# Shaping a minibinder against a Bacteroidota cytochrome c

The target is a cytochrome c from Bacteroidota, one of a family of heme proteins that carry electrons.

Target sequence: MKKRVLPFFAIAALAIACGQSSTPATETTAPAAEPATEAAAPAPEATATVEVPAEINDLLNKHTCLTCHSATEKIIGPPYQEVAAKNYTDEQIVELIHAPKPEHWPDYPPMAPLPNVPKEDAMKIAGWINSLK

The starting design, a 92-residue helical minibinder: MYREMIRRLRERLRLLRELLADDPDNMQLENSITQVEFYAELFERLLAAAGSGGDEKRDRMYREMFRYFNKYRNLIIRANERALARRRAAAQ

Structure prediction before any mutation:
């Protein structure tokens, strides 16, 4: 039985949470005191960062999802906001993690199947993705 | 281009398999191996098809994909190599 070793950056995911300002979560701030006279103020609200709970971020790293995905920007695969907009159920997302259907995303490279991701982990990820609607 | 990317993916695969053998419950390593195997096979099929003519847009997409994929794979490998070295030092 080998000693368990955490992936080096699993613990350092603390730094990701800090760097994403999840603790300061100040993006929920009253939109900078929403001064009523700035008609342009509404636009900045649309760019608020997507918060990733620490548990979800750990799962995304553990299952190598962040190699290809982010919540808001295209890297290799669709941003998770676009996945959320497809109206998949949580269970459908779990099935797609295990056995992707590239015909759903013809403008993207095919995703590698990850059949060994535990259903419990995949369901948590799927629920978070659908919360981005 | 695909021939070189395939060669580099196979080298990564060898390193990942060595790391997994030392840490067999590591899901990150297991998932990484699955992903590298998938893309190496995909690029082999694309290389075989390239003899019938190229598709520059498709090839550019896969070149960019490989750059991102390879960068993050290297980060995973390096982190696990450091963890392995620590385990071996501690076992003395």
């Amino acid at each position: 039985m080998k000693k368990r070793v955490l992936p080096f950056f699993a613990i350092a995911a603390l730094a990701i949470a800090c760097g994403q300002s999840s603790t300061p979560a100040t993006e929920t701030t009253a939109p900078a005191a929403e001064p009523a006279t700035e008609a342009a103020a509404p636009a900045p609200e649309a760019t608020a960062t997507v918060e990733v709970p620490a548990e979800i971020n750990d799962l995304l790293n553990k299952h190598t999802c962040l190699t290809c995905h982010s919540a808001t920007e295209k890297i290799i695969g669709p941003p998770y906001q676009e996945v959320a907009a497809k109206n998949y159920t949580d269970e459908q997302i779990v099935e797609l993690i295990h056995a992707p259907k590239p015909e759903h995303w013809p403008d993207y490279p095919p995703m590698a199947p990850l059949p060994n991701v535990p259903k419990e982990d995949a369901m948590k990820i799927a629920g978070w993705i659908n919360s981005l609607k | 281009m695909y021939r070189e990317m395939i060669r580099r993916l196979r080298e990564r695969l060898r390193l990942l398999r060595e790391l997994l053998a030392d840490d067999p419950d590591n899901m990150q390593l297991e998932n990484s191996i699955t992903q590298v195997e998938f893309y190496a096979e995909l690029f082999e099929r694309l290389l075989a098809a390239a003899g019938s003519g190229g598709d520059e847009k498709r090839d550019r997409m896969y070149r960019e994909m490989f750059r991102y994929f390879n960068k993050y794979r290297n980060l995973i490998i390096r982190a696990n190599e450091r963890a392995l070295a620590r385990r071996r030092a501690a076992a003395q």

The site on the target spans the end of a helix (Asn61 to His63), the loop residues Thr64, Thr67, Ile75 and Ile76, and a proline-rich loop from Tyr108 to Pro118. All structures and binding changes here are computational predictions, unconfirmed by experiment. Mutations are always in the binder, and each mutant is made from, and compared with, the best design so far.

## Helix 2 and its neighbours

The first mutant combines Asn31→Gly and Tyr68→Leu. Binder Asn31, in helix 2, hydrogen-bonds to target His63 and rests against Thr64 and Leu114, while Tyr68, in helix 3, covers target Ile75 and Ile76. The result is a predicted gain, and both mutations are kept. Gly31 only grazes the target and Leu68 retains both isoleucines, while binder Gln28 and Gln35 add hydrogen bonds to target Asn61 and the Thor64 backbone, respectively. Smaller side chains may let these glutamines settle in.

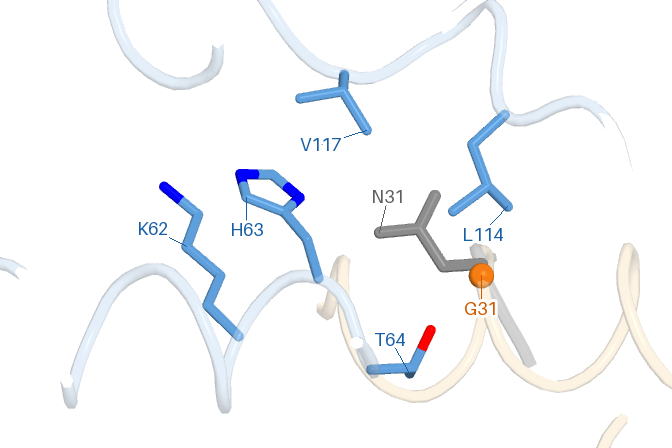
Asn31→Gly beside target His63, Thr64 and Leu114, with the old side chain gray, the new residue orange and target residues blue. In every panel, a dashed line is a polar contact in that particular model; the description keeps to bonds found in a majority of the models.

Met27→His and Gln28→Leu come next. Met27 lies against target Lys62, His63 and Asn116, and Gln28 hydrogen-bonds to target Asn61 and Lys62. This mutant ranks lower. The binder shifts, His27 keeps only target Lys62, and Leu28 only Thr64. Leucine lacks glutamine's hydrogen-bonding amide, which probably contributes.

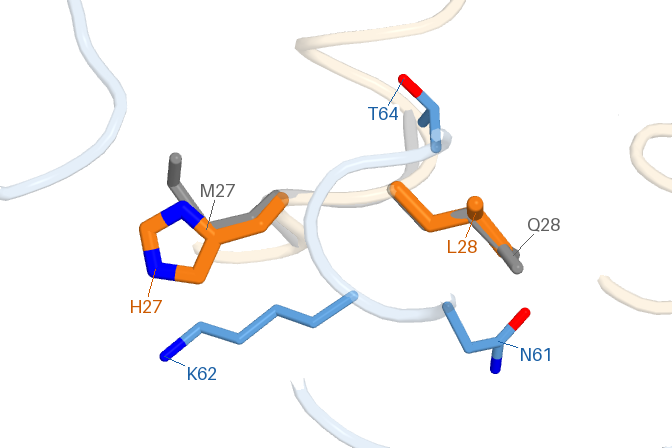
Met27→His and Gln28→Leu near target Asn61, Lys62 and Thor64, with the old binder superposed.

Gly31→Asn, Ser32→Ala and Phe38→Tyr alter two residues that brush target Thr64 and a ring lying across target Pro110 to Pro113. The combination is expected to reduce affinity. Tyr38 keeps the ring's contacts and Asn31 regains target His63, but the binder moves, breaking hydrogen bonds from Glu30 to target Asn116 and from Gln35 to the target's Thor64 backbone. Those losses may outweigh the recovery.

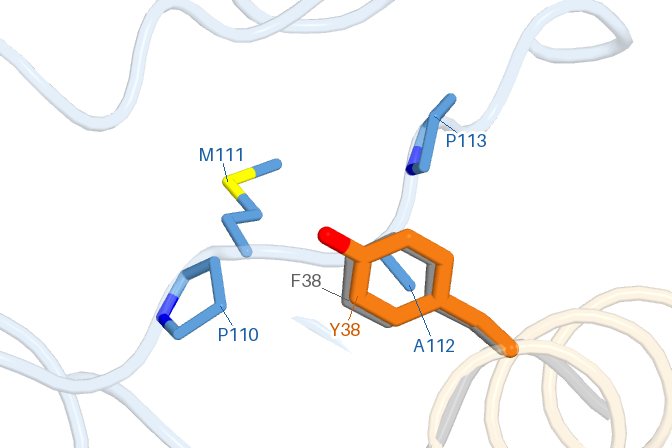
Phe38→Tyr against target Pro110 to Pro113, with the old binder superposed.

Phe38→Gln, Tyr39→Trp and Leu68→Tyr change that same ring, a hydrogen-bond donor to the backbone of target Pro110, and a contact with the target's isoleucines. A large loss is predicted. No reliable binding arrangement emerges, so new contacts are unknown; removing both the ring and the hydroxyl plausibly loosens the proline-rich loop's contact with the binder.

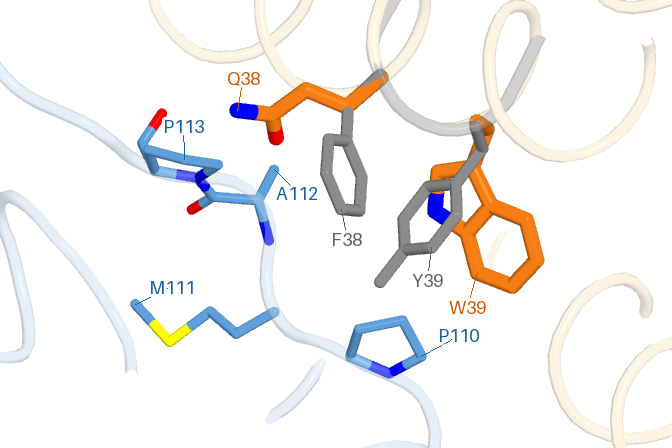
Phe38→Gln and Tyr39→Trp, placed on the earlier pose beside target Pro110 to Pro113.

Ser32→Ala and Phe38→Tyr now appear as a pair, at positions facing target Thr64 and Pro110 to Pro113. The mutant is expected to be a weaker binder. Both positions keep their partners, leaving no local explanation, although binder Glu30 loses its hydrogen bond to target Asn116.

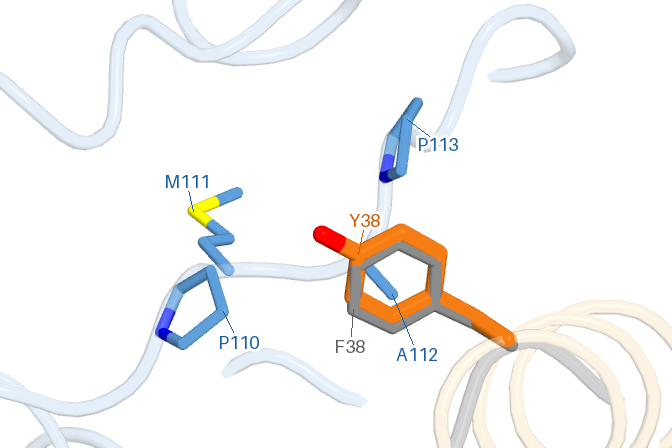
Phe38→Tyr with target Pro110, Met111, Ala112 and Pro113.

Met27→Thr and Ser32→Gln, near the end of the target helix, accompany Met65→Val, whose methionine contacts target Ile76 and Pro109. The set is predicted to be deleterious. Gln32 gains a hydrogen bond to target Thr67 and Val65 keeps both partners, but Thr27 loses target His63 and Asn116, perhaps for lack of methionine's reach.

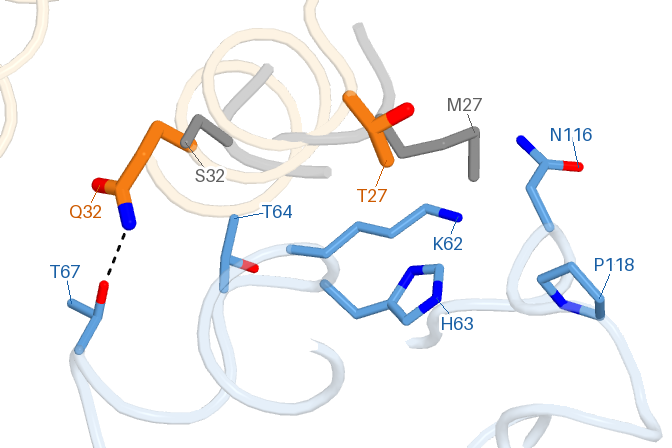
Met27→Thr and Ser32→Gln among target Lys62, His63, Thr67 and Asn116.

Glu30→Met, Phe38→His and Tyr62→Arg all face the proline-rich loop. Glu30 bonds to target Asn116, Phe38 covers target Pro110 to Pro113, and Tyr62 meets target Pro109 and Pro110. This mutant ranks far lower. Its placement is uncertain, but histidine and arginine may be too polar to replace large aromatic faces against prolines.

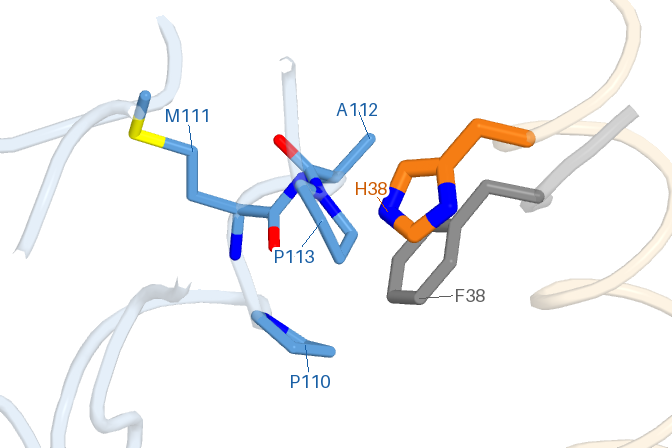
Phe38→His, placed on the earlier pose beside target Pro110 to Pro113.

## Across helices 2 and 3

Gln28→Pro and Phe69→Met replace the hydrogen-bond partner of target Asn61 and Lys62 and a ring that skims target Ile76. Affinity is expected to fall sharply. Met69 makes fuller contact with that isoleucine, but Pro28 forms none of glutamine's bonds. Proline has no hydrogen-bond donor and may also distort the backbone.

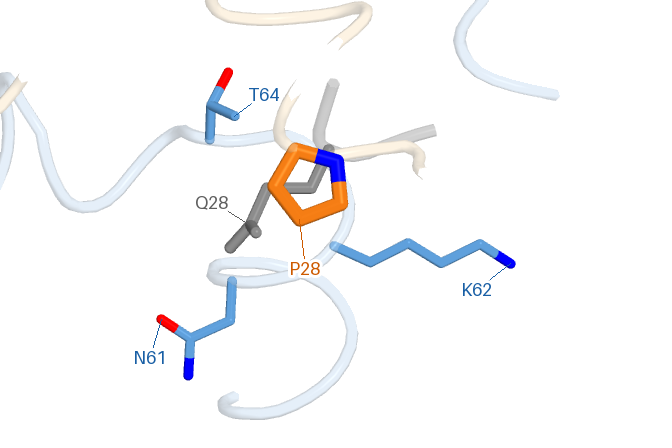
Gln28→Pro beside target Asn61, Lys62 and Thr64.

The next mutant carries Ser32→Asp, Gln35→Asn and Arg73→Tyr. Ser32 grazes target Thr64, Gln35 hydrogen-bonds to it, and Arg73 bonds to target Thr67. The predicted loss is large. Asp32 and Asn35 make only glancing contacts and Tyr73 none that persist, although binder Tyr72 gains a bond to target Thr67. Asparagine, one methylene shorter than glutamine, probably falls short of its partner.

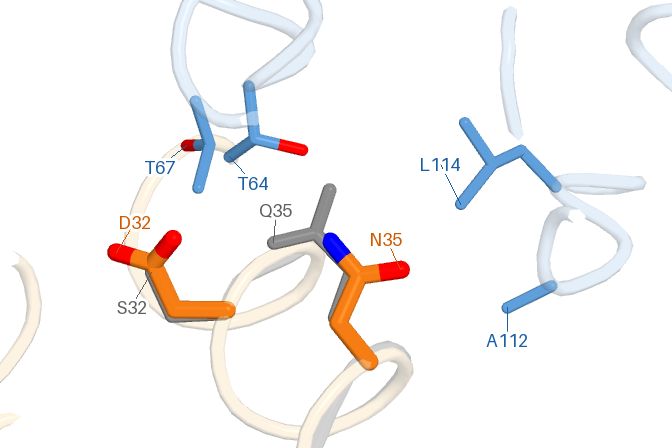
Gln35→Asn and Ser32→Asp near target Thr64, Thr67 and Ala112, with the old binder superposed.

Ser32→Pro and Met61→Pro affect a light contact with target Thr64 and a fuller one with target Tyr108 and Pro109. The pair is predicted to be strongly deleterious. The complex cannot be modelled with confidence, possibly because proline interrupts the backbone hydrogen bonding of both helices.

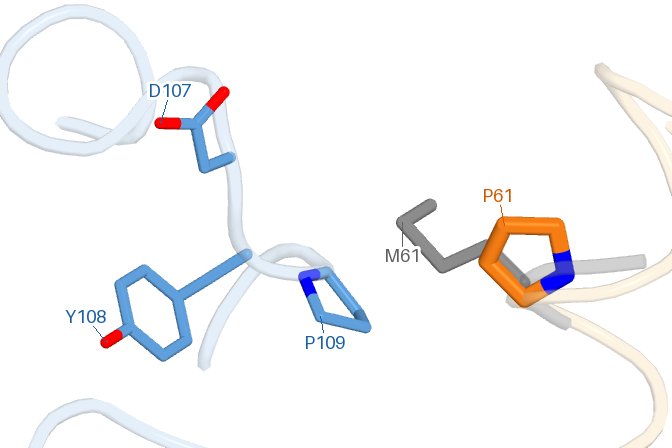
Met61→Pro beside target Asp107, Tyr108 and Pro109.

Met65→Glu comes with Ile76→Tyr. Met65 lies against target Ile76 and Pro109, while the binder's own Ile76 just reaches target Thr64 and Thr67. A much weaker binder is expected. There is no dependable model of its contacts, but putting a charge against a nonpolar patch is a likely cost.

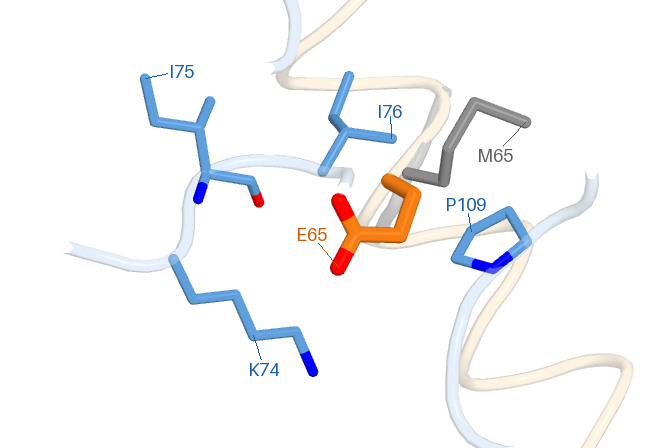
Met65→Glu, placed on the earlier pose near target Ile75, Ile76 and Pro109.

Met27→Leu and Met61→Arg exchange two methionines, one against target Lys62, His63 and Asn116, the other against target Tyr108 and Pro109. The mutant ranks lower. Leu27 retains only target Lys62, and Arg61 merely skirts target Pro106 to Tyr108. Long, flexible, nonpolar side chains seem to suit both positions better.

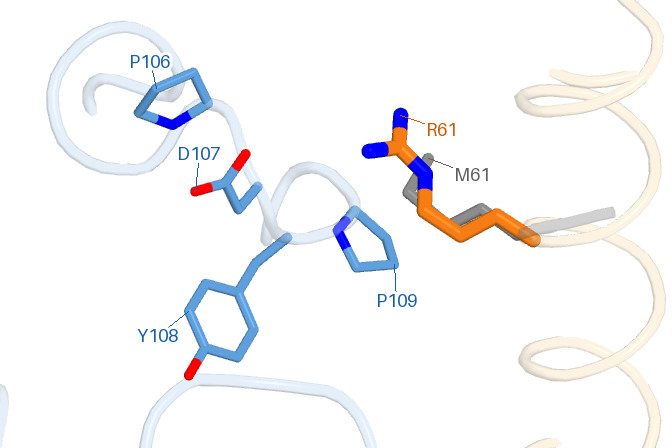
Met61→Arg alongside target Pro106 to Pro109.

## Around target Leu114 and Thr67

Thr34→Leu changes a residue resting on target Leu114, and Leu84→Arg one with no lasting target contact. Together they are expected to enhance affinity, and both are carried forward. Leu34 spans target Leu114 and Asn116, and binder Met27 reaches target Pro118, though hydrogen bonds to the side chains of target Asn61 and Asn116 disappear. Broader nonpolar packing may compensate; an indirect contribution from Arg84 cannot be excluded.

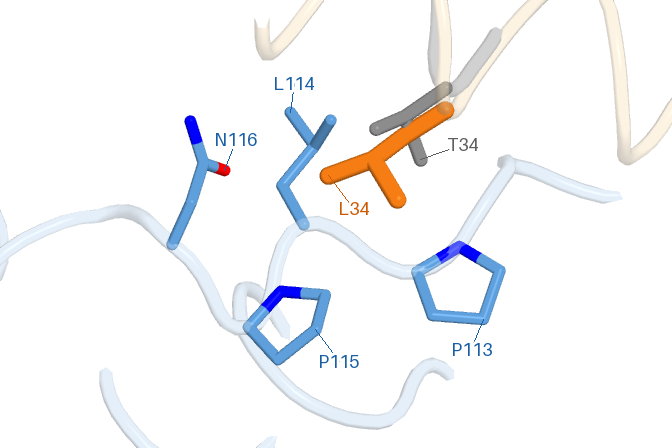
Thr34→Leu against target Pro113 to Asn116.

Gly31→Tyr is paired with Tyr72→Gln. Gly31 lightly touches target Thr64, Leu114 and Asn116, and Tyr72 leans on target Thr67. The outcome is a large predicted loss. No trustworthy complex results, and a tyrosine at position 31 may simply be too bulky.

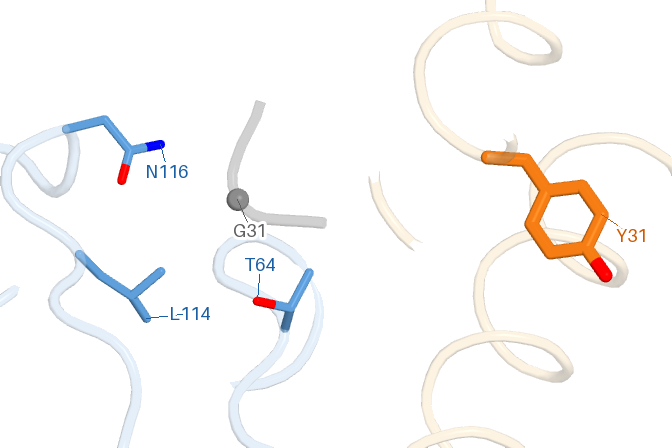
Gly31→Tyr, placed on the earlier pose among target Thr64, Leu114 and Asn116.

Ser32→Ala and Phe38→Tyr return with Tyr72→Gly; the old residues meet target Thr64, Pro110 to Pro113, and Thr67, respectively. This mutant ranks higher and becomes the best design so far. Ala32 and Tyr38 keep the same partners, while Gly72 scarcely reaches the target, so contacts do not explain the gain. Because the first two mutations ranked lower before, the difference may lie in Gly72 or in the Leu34 and Arg84 background.

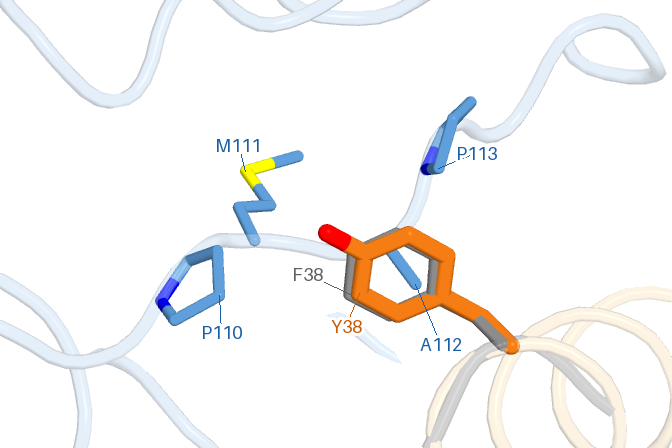
Phe38→Tyr facing target Pro110 to Pro113.

Glu18→Ala, in helix 1 and without a steady target partner, joins Gly31→Asn, where glycine grazes target Thr64, Leu114 and Asn116. The pair is predicted to be neutral and is not kept. Asn31 hydrogen-bonds to target His63, but binder Leu34 loses target Leu114 and Asn116, so the effects may cancel.

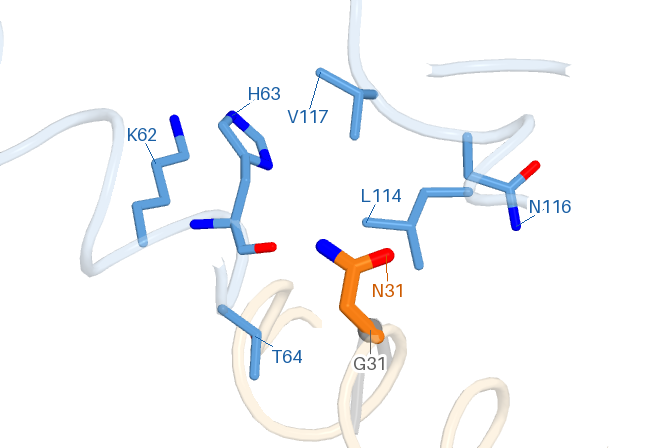
Gly31→Asn near target His63, Thr64, Leu114 and Asn116.

## Target Thr64 and the neighbouring loops

Gln35→Asn, Tyr38→His and Tyr39→Phe change the middle of the interface. Gln35 and Tyr39 bond to the target backbone at Thr64 and Pro110, and Tyr38 covers target Pro110 to Pro113. The mutant ranks far lower. Both hydrogen bonds vanish, and His38 contacts only target Leu114. The shorter amide, smaller ring and missing hydroxyl could each contribute.

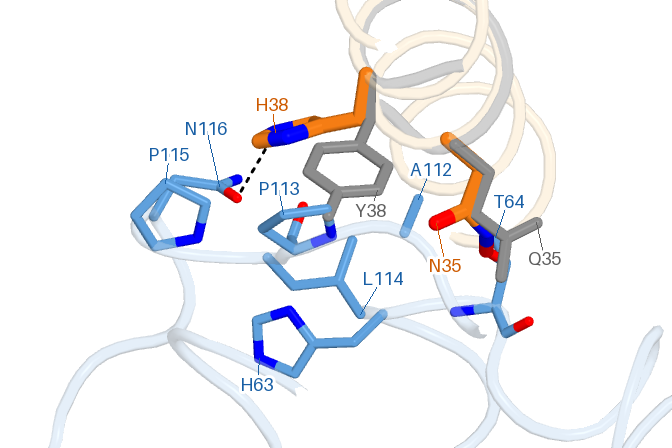
Tyr38→His and Gln35→Asn near target Thr64, Ala112 and Leu114, with the old binder superposed.

Met65→Leu and Leu68→Ile alter two residues resting on target Ile76. They are expected to reduce affinity. Both keep their partners and Ile68 adds target Ile75, yet binder Leu34 loses target Leu114, and Gln35 its bond to target Thr64. Different branching on helix 3 may disturb how helix 2 sits.

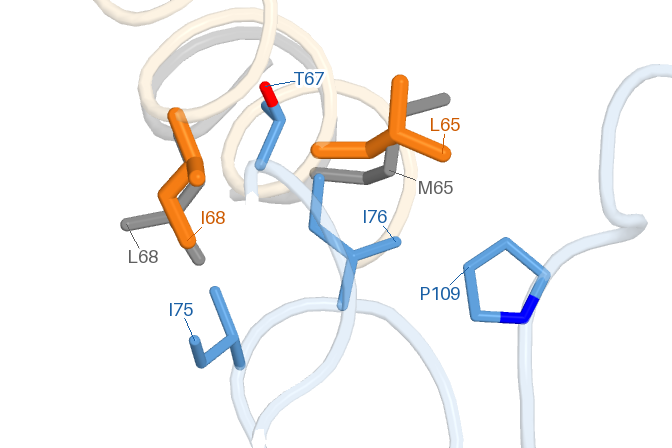
Met65→Leu and Leu68→Ile beside target Ile75, Ile76 and Pro109.

Glu30→Leu and Gln35→Lys replace a residue now only brushing target Asn116 and the glutamine lodged among target Thr64, Ala112 and Leu114. The predicted effect is strongly deleterious. The binder finds no convincing position, perhaps because lysine brings a charge where a neutral amide fits.

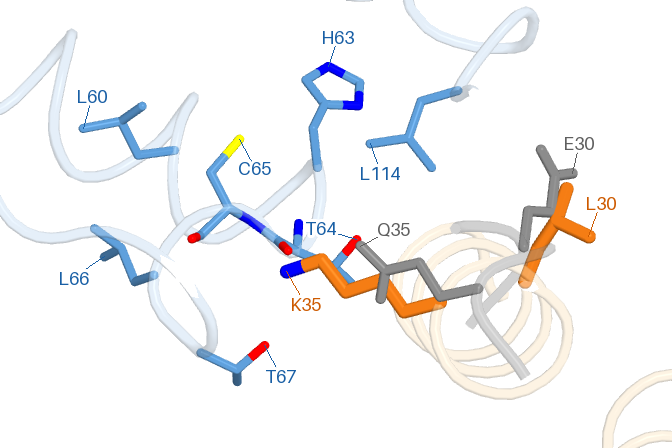
Gln35→Lys and Glu30→Leu, placed on the earlier pose near target His63, Thr64 and Leu114.

## The whole interface

The best design overall carries Asn31→Gly, Ser32→Ala, Thr34→Leu, Phe38→Tyr, Tyr68→Leu, Tyr72→Gly and Leu84→Arg. It ranks far higher than the start, and its interface is predicted with confidence.

Final sequence: MYREMIRRLRERLRLLRELLADDPDNMQLEGAILQVEYYAELFERLLAAAGSGGDEKRDRMYREMFRLFNKGRNLIIRANERARARRRAAAQ

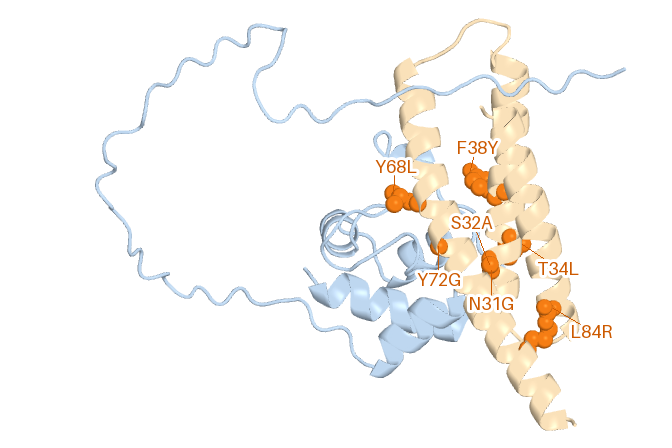
The final complex, with the target pale blue, the binder pale orange and side chains that differ from the start as orange spheres.

Because the mutations come in groups, preferences at single positions are inferences. On binder helix 2, the predictions favor neutral hydrogen-bonding side chains that reach the target backbone: Gln28 to target Asn61, Gln35 to target Thr64, and Tyr39 to target Pro110. Around them, they favor methionine at 27, leucine at 34, and phenylalanine or tyrosine at 38 across the proline-rich loop. Position 31 appears to accept glycine or asparagine.

On helix 3, the predictions favor nonpolar or aromatic side chains, with Met61, Tyr62, Met65 and Leu68 covering target Pro109, Pro110 and Ile76. Binder Arg73 and Ile76 engage target Thr67, and position 72 can be small. The changes they disfavor are proline in the contacting helices, bulk at 31, shorter side chains at 27 or 35, histidine or glutamine at 38, and new charges at 35, 61, 62 or 65.